# Reshaping a nanobody against an HNH endonuclease

The target was an HNH endonuclease from Pseudomonadota: MDICKRYTRKVSVKNANGTSDLKCKCGSWIAHWEKYSEEEAVFCCVEGCLEEAEHGAHVVISKTGLNDPEKHFYIVPMCHKHNIQRGKEFVVNAETAFVWANKAKTCDR

The starting nanobody, numbered sequentially, was: DVQLQASGGGSVQAGGSLRLSCVASQNISRFYIMGWYRQVPGSQRERVALIGDDGISYAGSVEGRFTISRDNAKNSIYLQMNNLKPEDSAVYYCRAFRYFSYWGQGTQVTVSS

All structures here were modelled, and every effect on binding is a prediction, not a measurement.

## Step 1: I33M, R95W, F100L

In the starting design, the first template, Ile33 rested on target Phe43 and Leu50, Arg95 grazed target Val42 and Phe43, and Phe100 lay along target Glu38, Glu39 and Glu40. Predicted binding was much weaker. No reliable complex emerged, and no single substitution could be blamed.

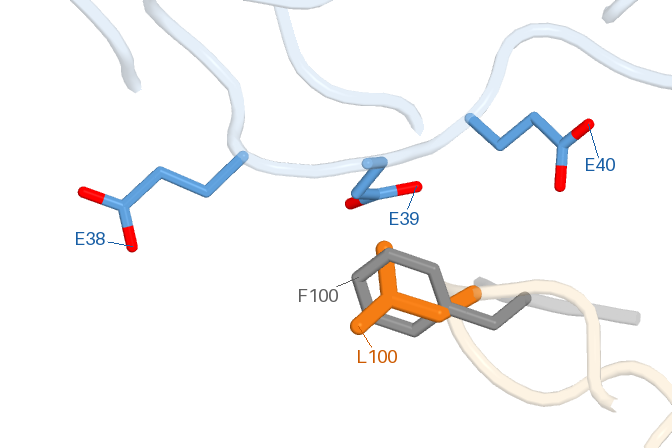
F100L by target Glu38, Glu39 and Glu40, with the old side chain gray, the new orange and the target blue. In every panel, a dashed line is a polar contact in that particular model; a bond that most other predictions lack is treated as absent in the text.

## Step 2: I56M, Y99H, F100Q

Ile56 grazed target Leu50, Tyr99 contacted target Glu39 and paired backbones with Glu40, and Phe100 lined the same acidic stretch. Predicted binding was essentially unchanged, so the template stayed. His99 hydrogen-bonded to target Glu39 and Glu95, perhaps offsetting the packing lost with Gln100.

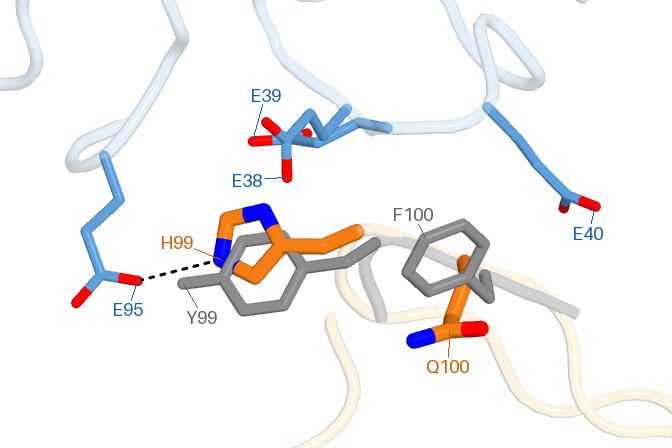
Y99H and F100Q by target Glu38, Glu39, Glu40 and Glu95.

## Step 3: F97L, Y99N

Phe97 sat against target Val42 and Phe43, and Tyr99 against target Glu39. The pair was predicted to weaken binding greatly. The nanobody found no dependable placement, possibly for lack of aromatic packing.

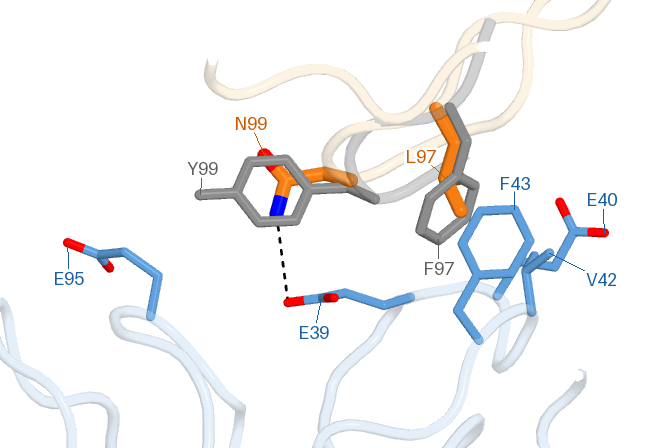
F97L and Y99N by target Glu39, Glu40, Val42 and Phe43.

## Step 4: F100R

Phe100, lying along target Glu38 to Glu40, became arginine. Predicted binding was stronger, and this became the template. Arg100 only brushed target Glu39, while binder Tyr32 gained contacts with target Asn93 and the Ala94 backbone. Removing a hydrophobic ring from acidic surroundings may have helped, but no salt bridge appeared.

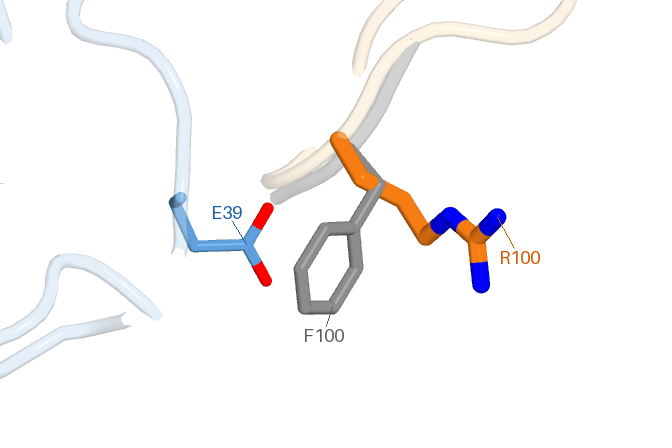
F100R by target Glu39, with the old binder overlaid on the new pose.

## Step 5: G52V, R98K, R100A

All three original residues touched the target lightly: Gly52 at its Leu50, Arg98 at its Ala94 and Glu95, and Arg100 at its Glu39. The variant was a far poorer predicted binder. No convincing complex formed, which such faint contacts did not explain.

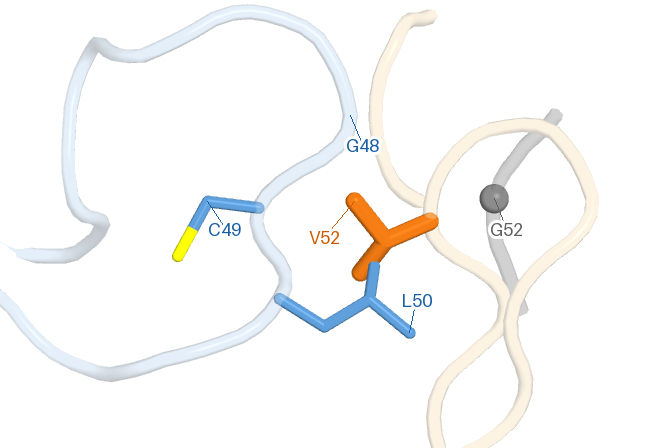
G52V overlaid on the template's pose, by target Gly48, Cys49 and Leu50.

## Step 6: Y32H, G52V, R95Y

Tyr32 engaged target Asn93 and Ala94, Gly52 skimmed target Leu50, and Arg95 leaned on target Val42. The substitutions were predicted to weaken binding. The nanobody shifted, bringing His32 and Val52 against target Leu50 and binder Arg100 near target Arg6. That repulsion and the lost Ala94 hydrogen bond may have outweighed the new packing.

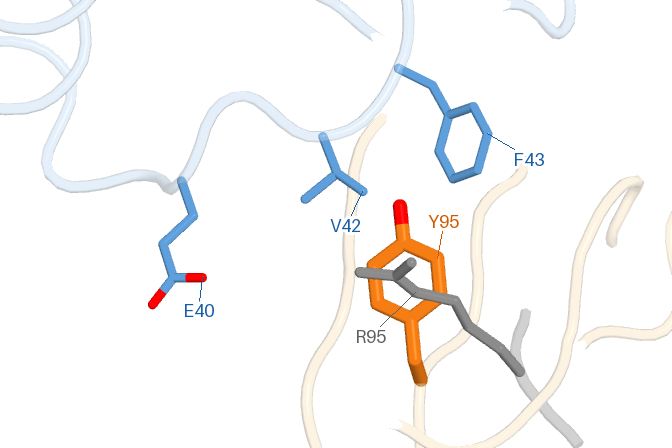
R95Y by target Glu40, Val42 and Phe43.

## Step 7: Y32K

Tyr32, which contacted target Asn93 and hydrogen-bonded to the Ala94 backbone, changed alone. Predicted binding was far weaker. Lys32 still reached Asn93 but made no backbone hydrogen bond, suggesting that this anchor mattered.

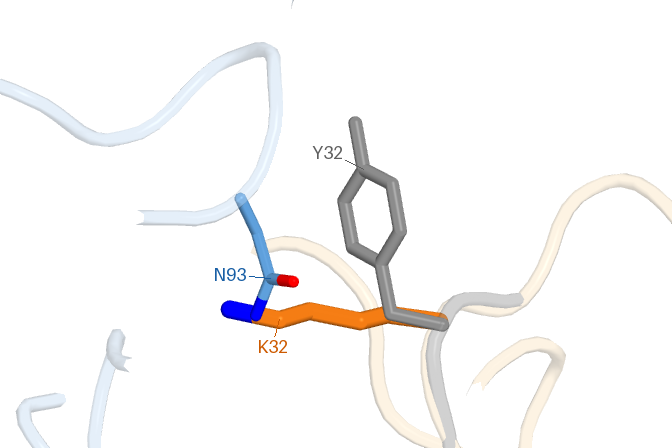
Y32K by target Asn93, with the old binder overlaid on the new pose.

## Step 8: L50N

The binder's own Leu50 lay against target Phe43. Asparagine there was predicted to weaken binding sharply. No trustworthy pose remained, probably because a polar amide is a poor partner for that hydrophobic ring.

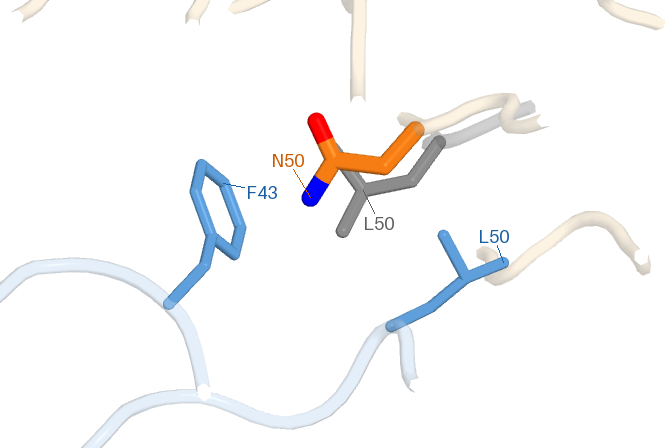
Binder L50N by target Phe43 and Leu50.

## Step 9: S57Q, F97L

Ser57 brushed target Leu50, and Phe97 pressed on target Phe43. The result was a much poorer predicted binder. As in step 3, Leu97 came with an unreliable pose, casting suspicion on it, although it was never tested alone.

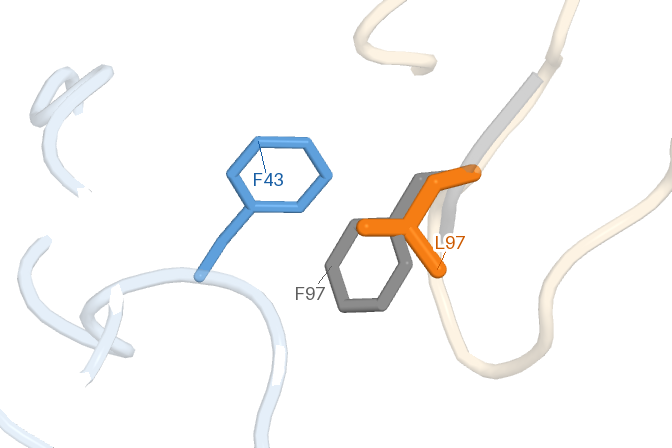
F97L overlaid on the template's pose, by target Phe43.

## Step 10: Y32T, F97W, Y99Q

Tyr32 met target Asn93 and Ala94, Phe97 met target Phe43, and Tyr99 now met target Glu95. Predicted binding was much weaker. Trp97 covered target Val42 and Phe43, and Gln99 paired backbones with target Glu40. Thr32, however, lost the backbone hydrogen bond, one plausible cause.

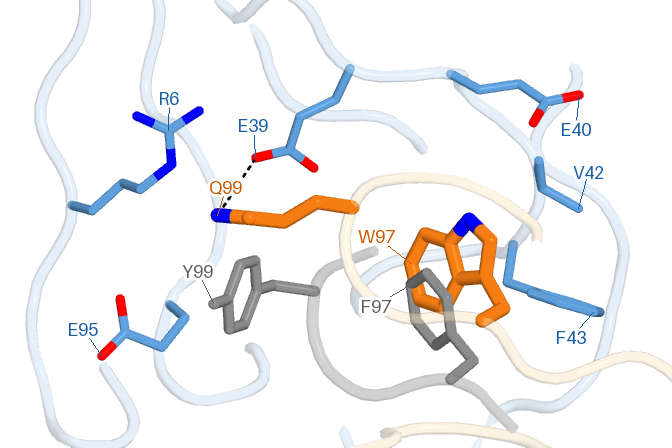
Y99Q and F97W by target Glu39, Glu40, Val42 and Phe43.

## Step 11: Y32R, Y99R

Arginines replaced Tyr32, at target Asn93 and Ala94, and Tyr99, at target Glu95. Together they were predicted to strengthen binding, and both entered the template. Arg32 hydrogen-bonded to the backbone of target Cys44 and Cys49. Arg99 formed salt bridges with target Glu39 and Glu95, despite approaching target Arg6. Arginine's branched tip can donate hydrogen bonds to several partners, which may explain why Arg32 found backbone anchors where lysine had not.

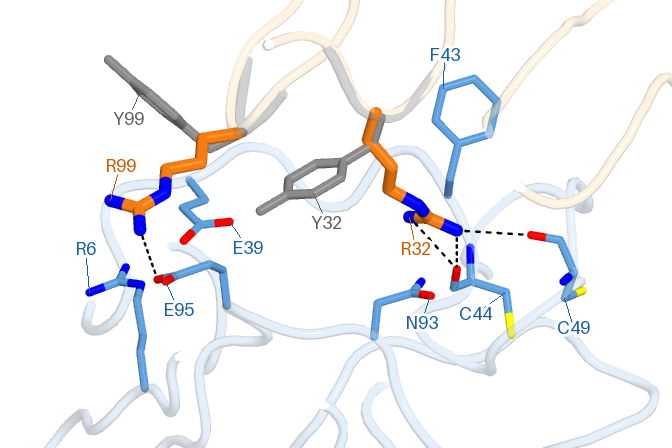
Y99R and Y32R by target Glu39, Cys44, Cys49 and Glu95, with the old binder overlaid on the new pose.

## Step 12: I33V, D53E, G55S

Ile33 contacted target Phe43 and Leu50, Asp53 had no lasting partner, and Gly55 grazed target Leu50. This was a better predicted binder and became the template. Val33 kept both contacts, Glu53 just reached target Lys10, and Ser55 settled against target Gly48 and Leu50. A closer fit there may have contributed, though no substitution was isolated.

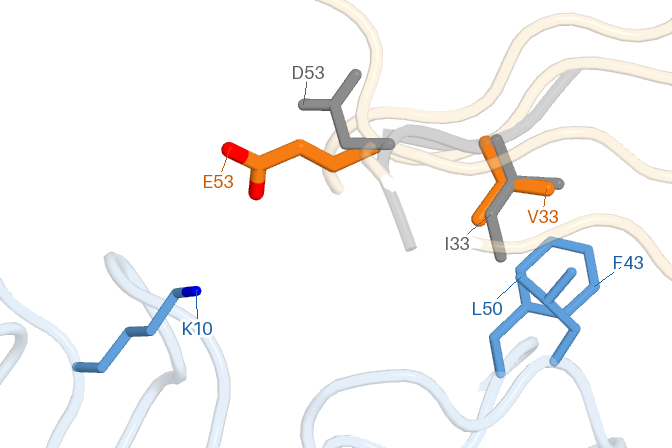
I33V and D53E by target Lys10, Phe43 and Leu50.

## Step 13: L50M, R99D

Binder Leu50 touched target Phe43 and Leu50, while Arg99 bridged target Glu39 and Glu95. Predicted binding was weaker. Met50 preserved the packing and Asp99 the backbone bond to target Glu40, so the lost salt bridges were the likelier cause.

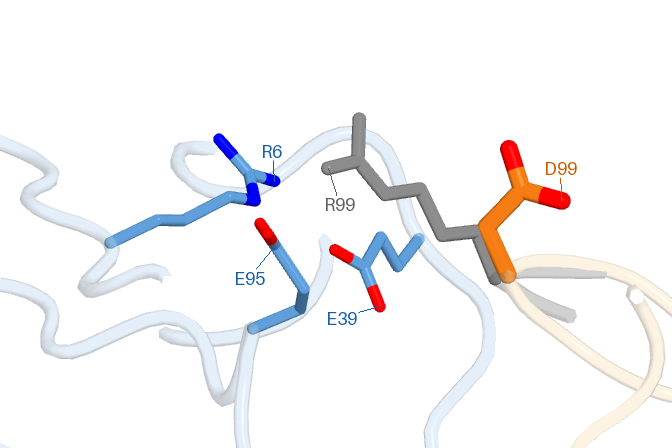
R99D by target Arg6, Glu39 and Glu95.

## Step 14: V33W, I56V

Val33 nestled against target Phe43 and Leu50, and Ile56 skimmed the latter. These substitutions were predicted to weaken binding severely. Trp33 contacted target Val42 and Phe43, while binder Arg32 lost its backbone hydrogen bonds. The bulky ring may have dislodged its neighbour.

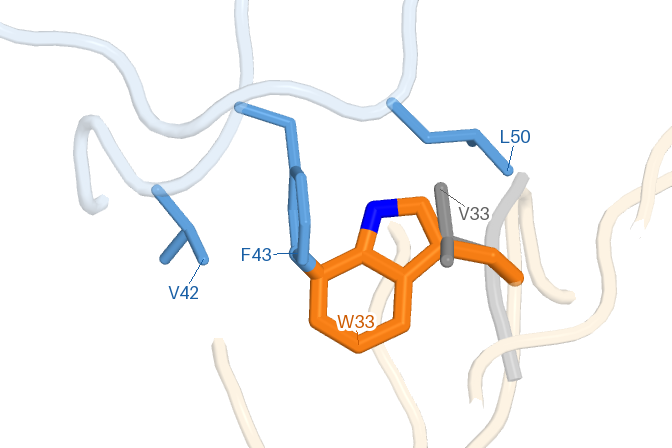
V33W by target Val42, Phe43 and Leu50.

## Step 15: R30M, D54T, F97H

Arg30 and Asp54 lacked consistent contacts, whereas Phe97 covered target Val42 and Phe43. Predicted binding held about level, and the template stayed. His97 kept both contacts, suggesting that a flat ring of similar size sufficed.

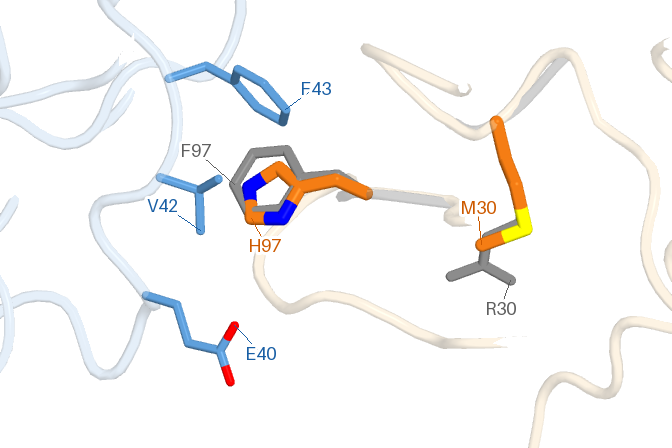
F97H and R30M, with target Glu40, Val42 and Phe43.

## Step 16: G52S

Gly52 made glancing contact with target Leu50. The variant was a comparable predicted binder and was not adopted. Ser52 touched just as lightly, so a small side chain apparently fitted.

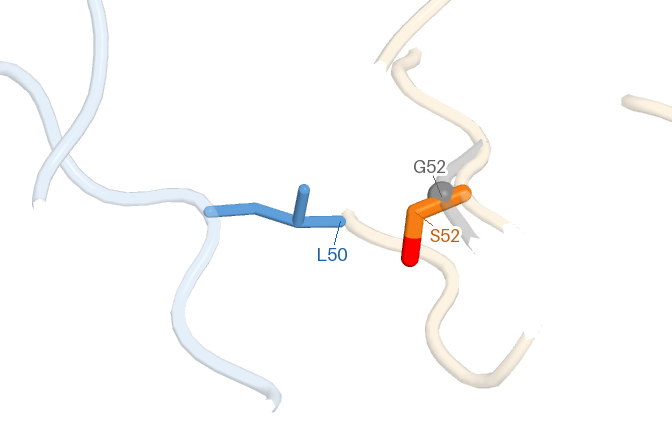
G52S by target Leu50.

## Step 17: V33F, G52Y, R95Q

Val33 sat on target Phe43 and Leu50, Gly52 grazed target Leu50, and Arg95 brushed target Val42 and Phe43. Predicted binding was far weaker. Phe33 retained the packing and Tyr52 hydrogen-bonded to target Asn93, but binder Arg32 again lost its backbone bonds, perhaps through crowding.

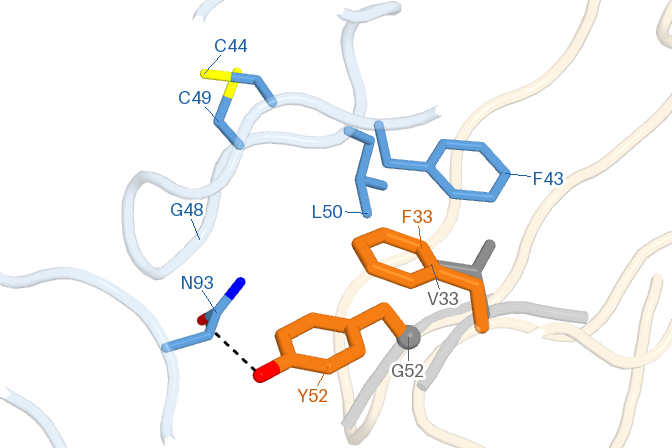
V33F and G52Y by target Phe43, Cys44, Leu50 and Asn93.

## Step 18: S55P, I56L, F97G

Ser55 rested on target Gly48 and Leu50, Ile56 skimmed target Leu50, and Phe97 met target Val42 and Phe43. The variant was a much poorer predicted binder. It could not be placed reliably; glycine removed the ring, and proline may have distorted its loop.

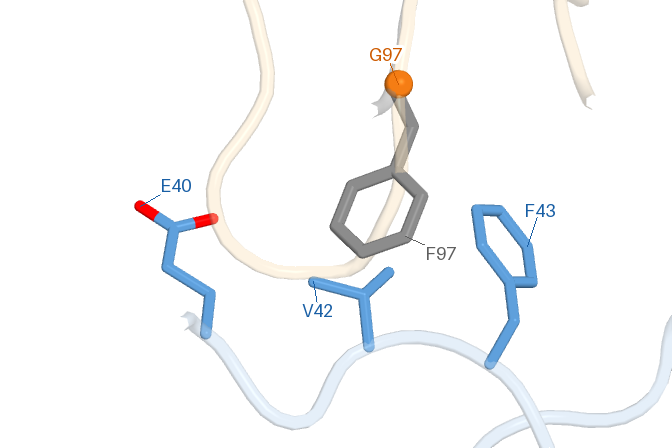
F97G overlaid on the template's pose, by target Glu40, Val42 and Phe43.

## Step 19: R100E

Arg100 lay against target Glu40. Reversing its charge left predicted binding about the same, and the template stayed. Glu100 made the same contact, suggesting that the gain in step 4 owed little to positive charge.

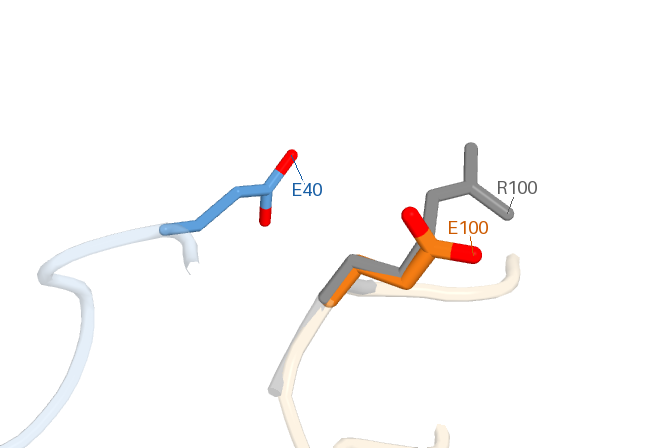
R100E by target Glu40.

## The final design

The best design came from step 12 and carried Y32R, I33V, D53E, G55S, Y99R and F100R. It was a far better predicted binder than the start, with a confidently modelled interface.

Its sequence was: DVQLQASGGGSVQAGGSLRLSCVASQNISRFRVMGWYRQVPGSQRERVALIGEDSISYAGSVEGRFTISRDNAKNSIYLQMNNLKPEDSAVYYCRAFRRRSYWGQGTQVTVSS

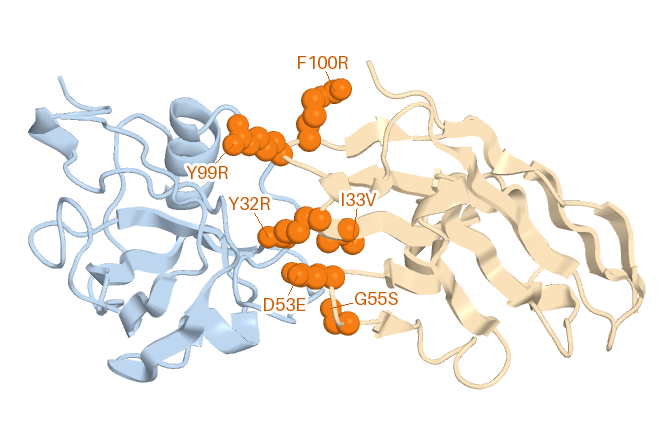
The final complex, with the target pale blue, the binder pale orange and side chains that differ from the start as orange spheres.

## What this target wants

The predictions favor snug coverage of the hydrophobic patch formed by target Val42, Phe43 and Leu50. On the binder, that means a compact aliphatic side chain at 33, a hydrophobic one at 50 and a modest ring, phenylalanine or histidine, at 97. Binder Ser55 and Ser57 add packing against target Leu50.

They also favor polar anchors around the patch. Binder Arg32 bonds to the backbone of target Phe43 and Cys44, while Arg99 forms salt bridges with target Glu39 and Glu95. Both Ser101 and the Arg99 backbone hydrogen-bond to target Glu40. Binder position 100 accepts either charge.

The clearest things to avoid are lysine at 32 and asparagine at 50, each tested alone. Combined substitutions also argue, less directly, against aromatics at 33, anything larger than serine at 52, leucine or glycine at 97, and negative charge at 99.